Q: Isoleucine recurs among the glycine-rich loops of this site, which belongs to the cell shape determination protein CcmA from Sphingomonas, possibly a single domain of it.

The target sequence is MENIAGIINESVVVDHDTDLGGIVNGNVTVNPGCLLRLGGIVGGDVILQPGARLHMTGILNGRVVHV

The starting minibinder, of 85 residues, is MSERELNKAAGEVLTNIYIEILEEGGEVSEEKVKELFRREVEKNGFSREDELKIAEIIAEGAKQSKMERLKIIGEIFEKVVKELQ

Predicted structure:
């Protein structure tokens, strides 16, 4: 499980299971089959590729987009 | 603190401030943001030098947000940075 903390001012691609505890001022794309545990803040959309999962306890400003 | 540790702390501090503001109804004021930042600094025991660096990171990061409240918080932190210098 990877951890993202701090403030990231660009979009992120999640390519393995990840805990996000910080802030992403952009979109987060979750690659196929990966889990995103969102405990922090995402300023854009969360984009779920096939088989990706989202567990959200934090704040998503945008939308969850299934692709 | 290292640059990585400072960025991590900045993200945690900003997240805590933002969540507290939302829990209280979402009103963003300079007084409230400064009060919350002071509480975070006291809780974490940041040195004056680290406090300034954390405020600088928050100001730059938050003002780039498209989230209106975060952007306003970032603008307030620009003032905080000037006051700490």
């Amino acid at each position: 499980m990877e951890n993202i903390a701090g403030i990231i001012n660009e979009s992120v691609v999640v390519d393995h299971d990840t805990d996000l505890g910080g802030i992403v001022n952009g979109n987060v794309t979750v690659n196929p089959g990966c889990l995103l545990r969102l405990g922090g803040i995402v300023g854009g959309d969360v984009i779920l590729q096939p088989g990706a999962r989202l567990h959200m306890t934090g704040i998503l400003n945008g939308r969850v987009v299934h692709v | 603190m290292s640059e990585r540790e400072l960025n991590k702390a900045a993200g945690e501090v900003l997240t805590n401030i933002y969540i507290e503001i939302l829990e209280e109804g979402g009103e963003v004021s300079e007084e409230k943001v400064k009060e919350l930042f002071r509480r975070e600094v006291e809780k974490n025991g940041f040195s004056r030098e680290d406090e300034l660096k954390i405020a600088e990171i928050i100001a730059e990061g938050a003002k780039q947000s498209k989230m209106e409240r975060l952007k306003i918080i970032g603008e307030i932190f620009e003032k905080v940075v000037k006051e700490l210098q």

What kind of evidence is there?

A: Every structure and every change in binding here is computed, not measured. Each mutant is built on the running best and compared with it.

Q: In the binder's first helix, Leu14 rests against target Ile7 and Ile23. Verdict on histidine in place of Leu14?

A: Predicted to be strongly detrimental. The mutant has no reliable modelled position on the target. A polar ring is probably a poor partner for these hydrocarbon side chains.

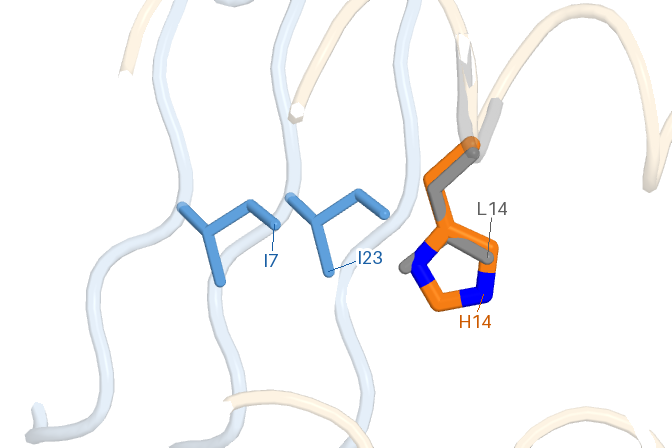
Histidine (orange) in place of binder Leu14 (gray), with target Ile7 and Ile23 (blue). The close-ups each come from a single predicted structure, whose polar contacts are dashed; the text goes by what most predictions agree on, which may be fewer bonds.

Q: Binder Gly11, a turn earlier, grazes target Gly6, Ile7 and Ile23. Claim: the mutant with alanine in place of Gly11 binds better than the running best. Agree or disagree?

A: Disagree; it is predicted to bind worse, and its placement is uncertain. The helix may lie too close to the target here to admit even a methyl group.

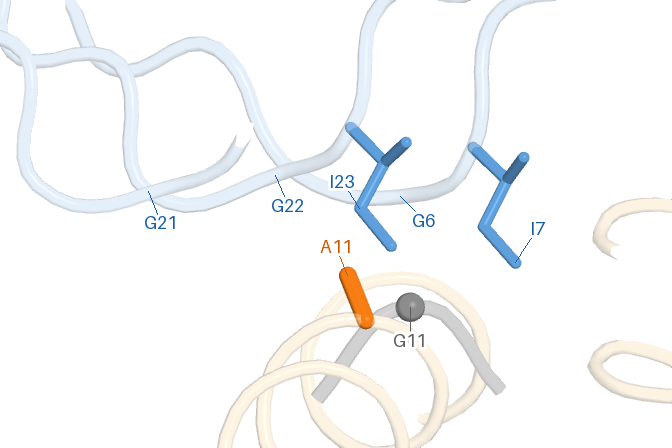
Alanine in place of binder Gly11, with target Gly6, Ile7 and Gly21 to Ile23.

Q: Binder Asn7 skims target Ala5, Gly6 and Ile7, binder Ile19 brushes target Ile59, and binder Gln64 lies against target Asn9. Do arginine in place of Asn7, alanine in place of Ile19 and valine in place of Gln64 together hold the target more firmly?

A: No, less firmly, by prediction, and no dependable pose emerges. Losing two amides and shortening a hydrophobic side chain could each matter, but their effects cannot be separated.

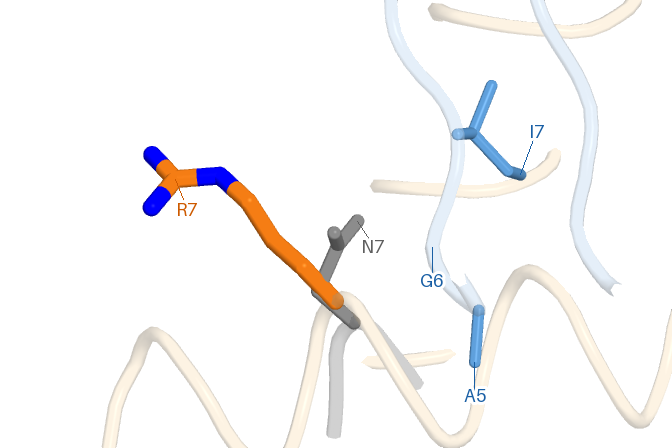
Arginine in place of binder Asn7, with target Ala5, Gly6 and Ile7.

Q: Binder Lys8 leans on target Ala5, while Lys32 and Arg38, in the second helix, make no lasting target contact. Verdict on glutamate in place of Lys8, valine in place of Lys32 and lysine in place of Arg38?

A: Beneficial in the prediction, so this becomes the running best. Glu8 still meets Ala5, and the other two stay off the target. Binder Ser65 loses its hydrogen bond to target Asn25, and binder Met67 its contact with target Gly43. The contacts do not explain the gain; reduced positive charge might, but no single mutation can be credited.

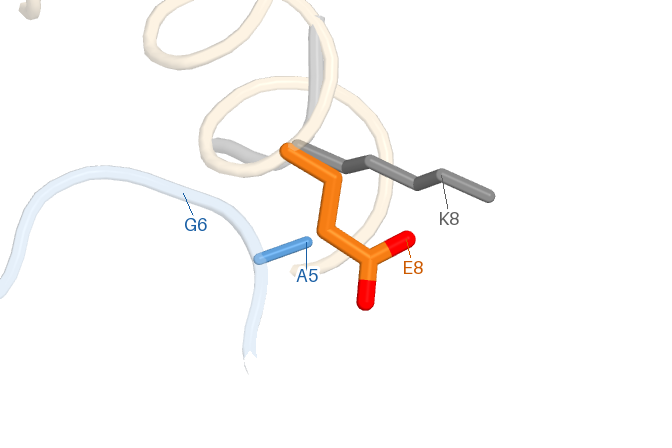
Glutamate in place of binder Lys8, with target Ala5 and Gly6.

Q: Ala10, in the binder's first helix, just reaches target Ile7. Claim: glycine in place of Ala10 makes a better binder. Agree or disagree?

A: Disagree; predicted binding is about equal, and the running best stands. Glycine keeps the faint contact, suggesting that the methyl group adds little.

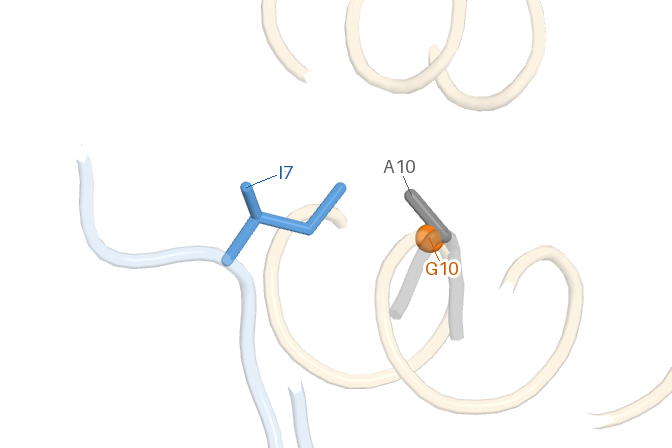
Glycine in place of binder Ala10, with target Ile7.

Q: Ile72, in the binder's fourth helix, has no steady partner on the target. I'm curious whether methionine in place of Ile72 leaves the target bound more firmly.

A: No, about as firmly in the model, so it is not kept. Methionine also stays clear of the target, and exchanging hydrophobic residues there presumably leaves the interface alone.

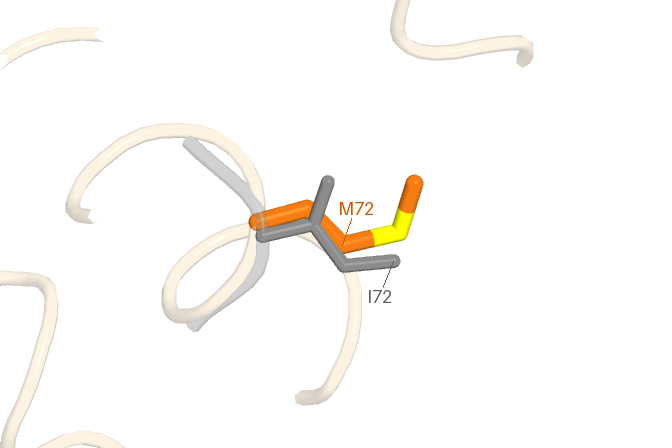
Methionine in place of binder Ile72, with no target residue near enough to draw.

Q: In the running best, binder Leu14 sits against target Ile23. Verdict on glutamine in place of Leu14?

A: Detrimental, as computed. Glutamine still reaches Ile23, and binder Met67 regains target Gly43. As with histidine, the likely cost is pressing a polar group against a surface that offers it no hydrogen bond.

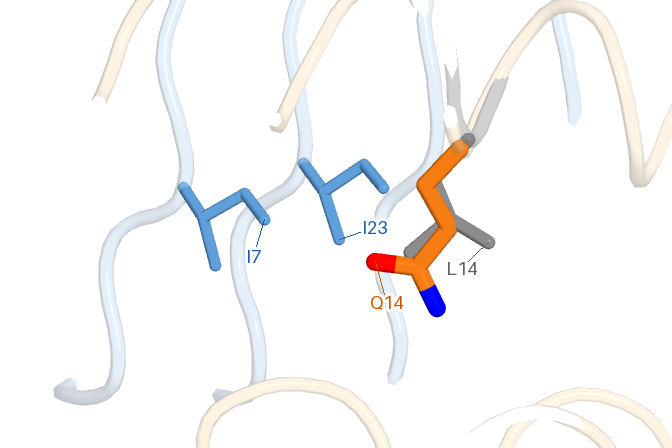
Glutamine in place of binder Leu14, with target Ile7 and Ile23.

Q: Binder Glu8 lies against target Ala5. Claim: glutamine in place of Glu8 improves on the running best. Agree or disagree?

A: Disagree; modelled binding is worse. The Ala5 contact survives, and binder Met67 again meets target Gly43. Glutamine has nearly glutamate's shape without its charge, so the negative charge seems useful, although no salt bridge appears.

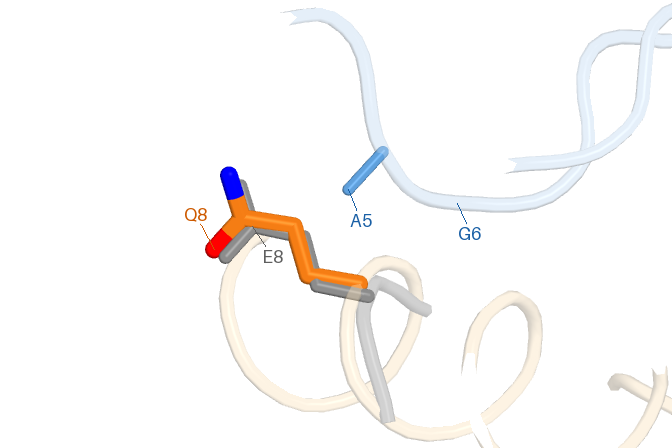
Glutamine in place of binder Glu8, with target Ala5 and Gly6.

Q: Besides Glu8 on target Ala5, the binder's third helix has Ile58 grazing target Ile7 and Gln64 against target Asn9. Do alanine in place of Glu8, threonine in place of Ile58 and proline in place of Gln64 tighten the hold?

A: No, the predicted hold is weaker. Ala8 and Thr58 keep the old contacts, Pro64 only brushes Asn9, and binder Met67 picks up target Gly43. The lost charge or a proline disturbing the helix could be responsible, but neither is isolated.

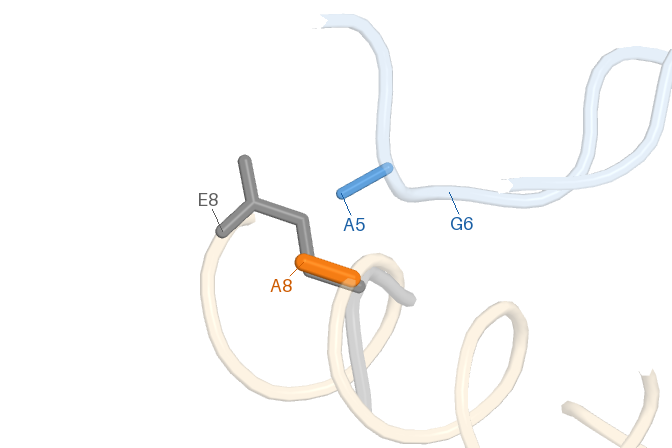
Alanine in place of binder Glu8, with target Ala5 and Gly6.

Q: Leu70, in the binder's fourth helix, lightly touches target Ile41. Verdict on methionine in place of Leu70?

A: Predicted to be beneficial, and it joins the running best. Met70 grazes target Ile23 as well as Ile41. Its longer, flexible side chain probably reaches further across the hydrophobic patch, though both contacts are light.

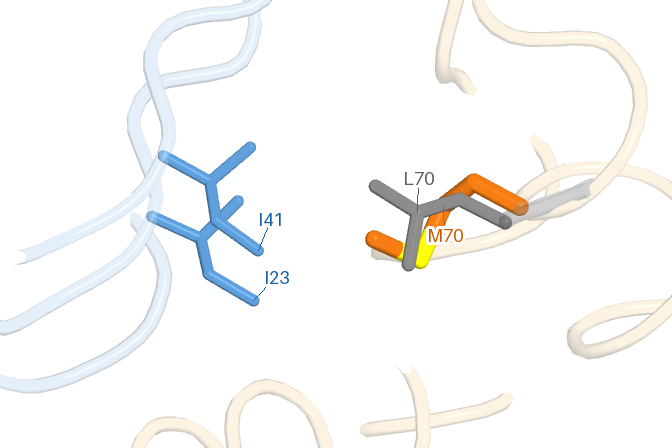
Methionine in place of binder Leu70, with target Ile23 and Ile41.

Q: Binder Leu14 still rests on target Ile23. Claim: the mutant with methionine in place of Leu14 is a better binder. Agree or disagree?

A: Disagree; it is expected to bind worse, although methionine keeps the Ile23 contact. Being hydrophobic is apparently not enough here, and leucine's compact, branched shape may fit best.

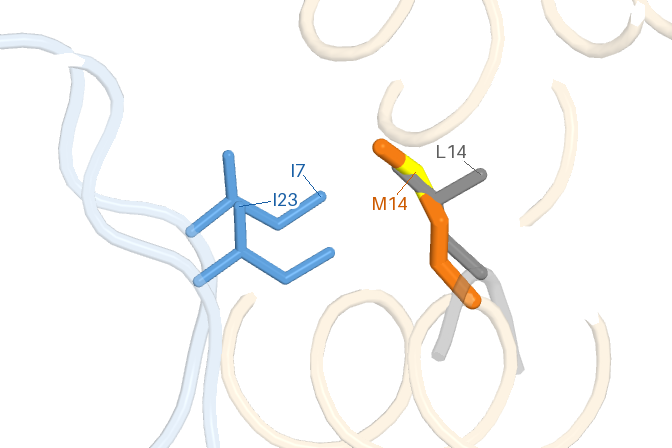
Methionine in place of binder Leu14, with target Ile7 and Ile23.

Q: Binder Glu8 meets target Ala5, binder Ala10 skims target Ile7, and Lys66, in a binder loop, brushes target Gly43 and Asn61. I'm curious whether arginine in place of Glu8, serine in place of Ala10 and arginine in place of Lys66 give firmer binding.

A: No, far less firm in the prediction. Arg8 and Ser10 keep their partners, while Arg66 lightly touches target Asn27, Gly43 and Gly44. Charge reversal at position 8 is a plausible cause, given the glutamine result there, but the other mutations may contribute.

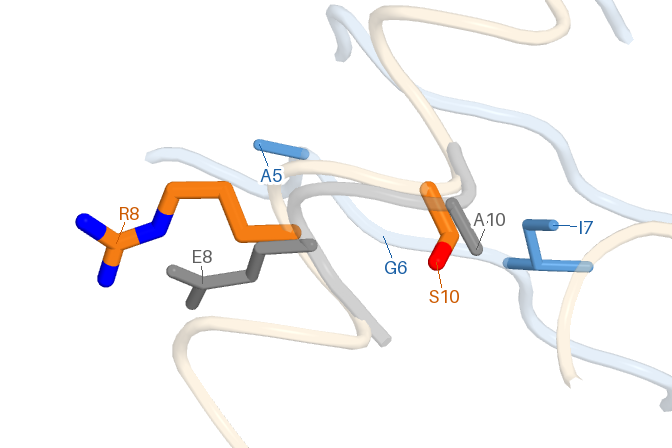
Arginine in place of binder Glu8 and serine in place of Ala10, with target Ala5, Gly6 and Ile7.

Q: Binder Ala10 makes only that glancing contact with target Ile7. Verdict on aspartate in place of Ala10?

A: Strongly detrimental, as modelled. Asp10 grazes target Gly6 and Ile7, while binder Leu14 gains target Ile7 and binder Met67 gains target Gly43. Despite those additions, a carboxylate probably pays heavily for shedding water beside a hydrophobic residue. Negative charge is not welcome everywhere.

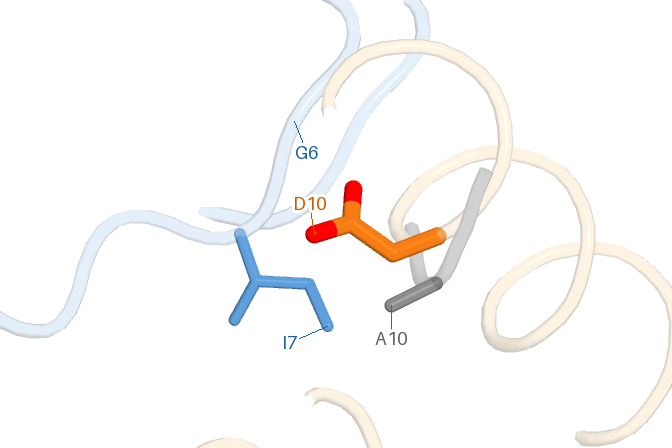
Aspartate in place of binder Ala10, with target Gly6 and Ile7.

Q: Binder Ala10 and Ile58 both brush target Ile7, and binder Leu14 contacts target Ile23. Claim: serine in place of Ala10, alanine in place of Leu14 and arginine in place of Ile58 make a better binder. Agree or disagree?

A: Disagree; predicted binding is far worse, with no trustworthy pose. Shrinking Leu14 likely leaves a gap, and arginine brings charge near an isoleucine, but the blame cannot be divided.

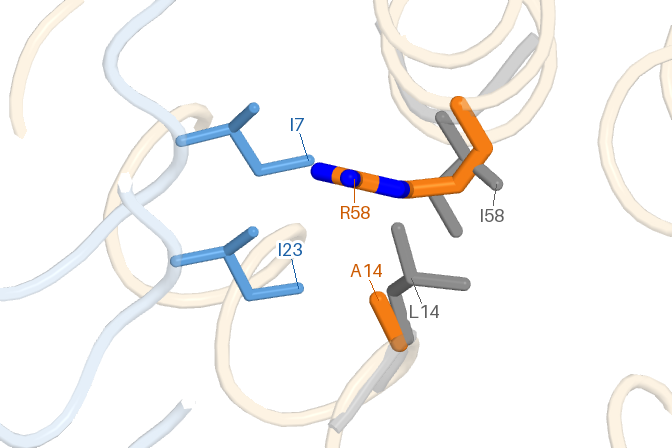
Alanine in place of binder Leu14 and arginine in place of Ile58, laid onto the earlier design's pose, with target Ile7 and Ile23.

Q: Thr15, in the binder's first helix, sits against target Ile41. Does histidine in place of Thr15 leave the target bound more firmly than the running best does?

A: Yes, far more firmly by prediction, making this the running best. His15 lies against target Gly40 as well as Ile41, and binder Leu14 adds target Ile7. Glycine leaves the backbone exposed, and a flat ring can plausibly cover it where threonine falls short. The same ring fares very differently one position earlier, where it replaces the partner of two isoleucines.

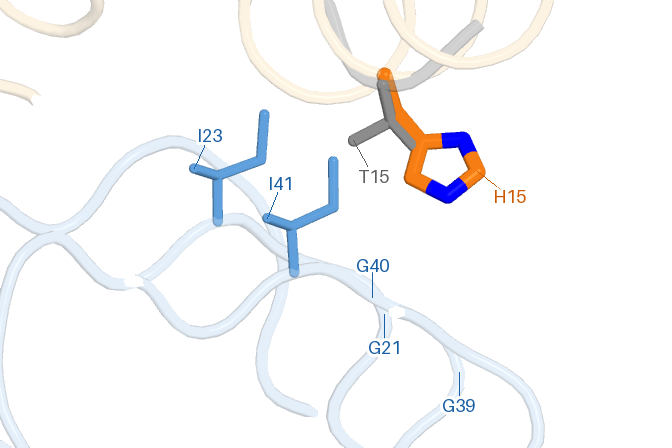
Histidine in place of binder Thr15, with target Gly21, Ile23 and Gly39 to Ile41.

Q: Ser2, at the binder's amino-terminal end, has no lasting contact with the target. Verdict on asparagine in place of Ser2?

A: Neutral in the prediction, and not carried forward. Asparagine finds no steady partner either, as seems reasonable for a polar swap away from the interface.

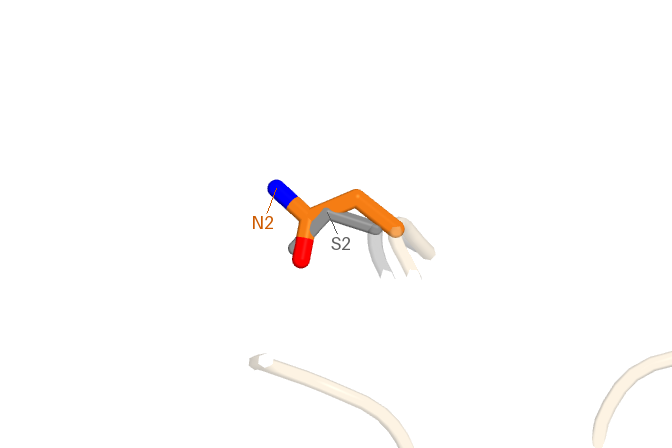
Asparagine in place of binder Ser2, with no target residue near enough to draw.

Q: Tyr18, in the binder's first helix, spans target Ile41 and Ile59. Claim: serine in place of Tyr18 gives a better binder. Agree or disagree?

A: Disagree; computed binding is far worse, and the mutant cannot be placed with confidence. Serine keeps a hydroxyl but lacks the ring, which probably does the work of covering both isoleucines.

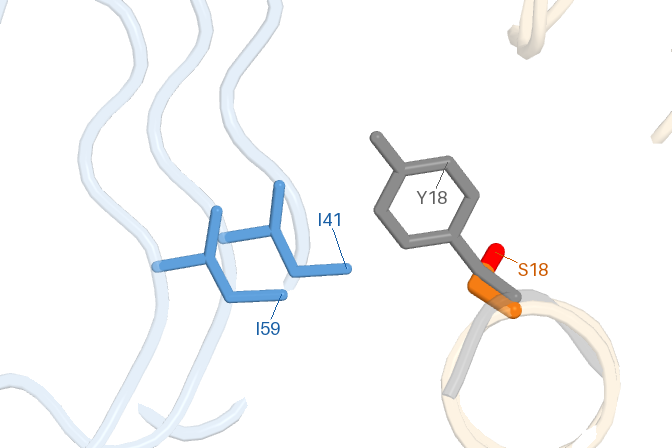
Serine in place of binder Tyr18, laid onto the earlier design's pose, with target Ile41 and Ile59.

Q: Which design is best overall?

A: The one carrying Glu8, His15, Val32, Lys38 and Met70. It is predicted to bind far better than the start, with a confidently modelled interface.

Its sequence is MSERELNEAAGEVLHNIYIEILEEGGEVSEEVVKELFKREVEKNGFSREDELKIAEIIAEGAKQSKMERMKIIGEIFEKVVKELQ

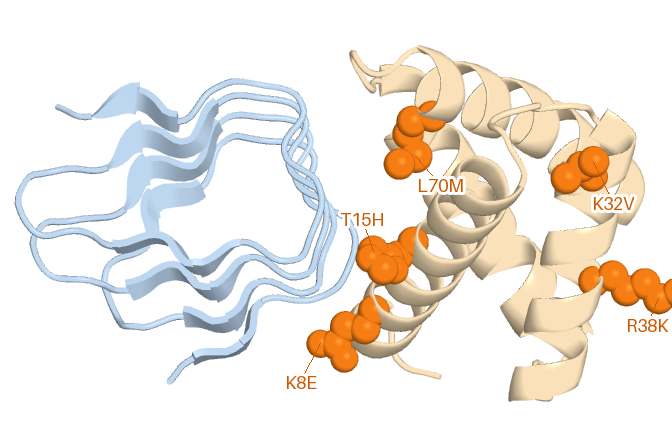
The final complex, with the target pale blue, the binder pale orange and side chains that differ from the start as orange spheres.

Q: What does this target want from a binder?

A: The predictions favor a helix that closely covers target Ile7, Ile23, Ile41 and Ile59. On the binder, that means glycine at 11 for close approach, leucine at 14, histidine at 15 over target Gly40 and Ile41, and a large ring like tyrosine at 18. Glutamate is preferred at 8, methionine at 70, and alanine or glycine at 10.

In the final model, binder Ile19 adds packing against target Ile59, and binder Met67 against target Ile41 and Asn61. Binder Asn7 hydrogen-bonds to the backbone of target Ile7, the backbone of binder Gly61 bonds to target Asn25, and binder Gln64 rests on target Asn9, though none of these is tested alone.

The predictions argue against adding bulk at binder position 11, putting aspartate at 10, removing the negative charge at 8, replacing leucine at 14 with polar or unbranched side chains, and losing the ring at 18.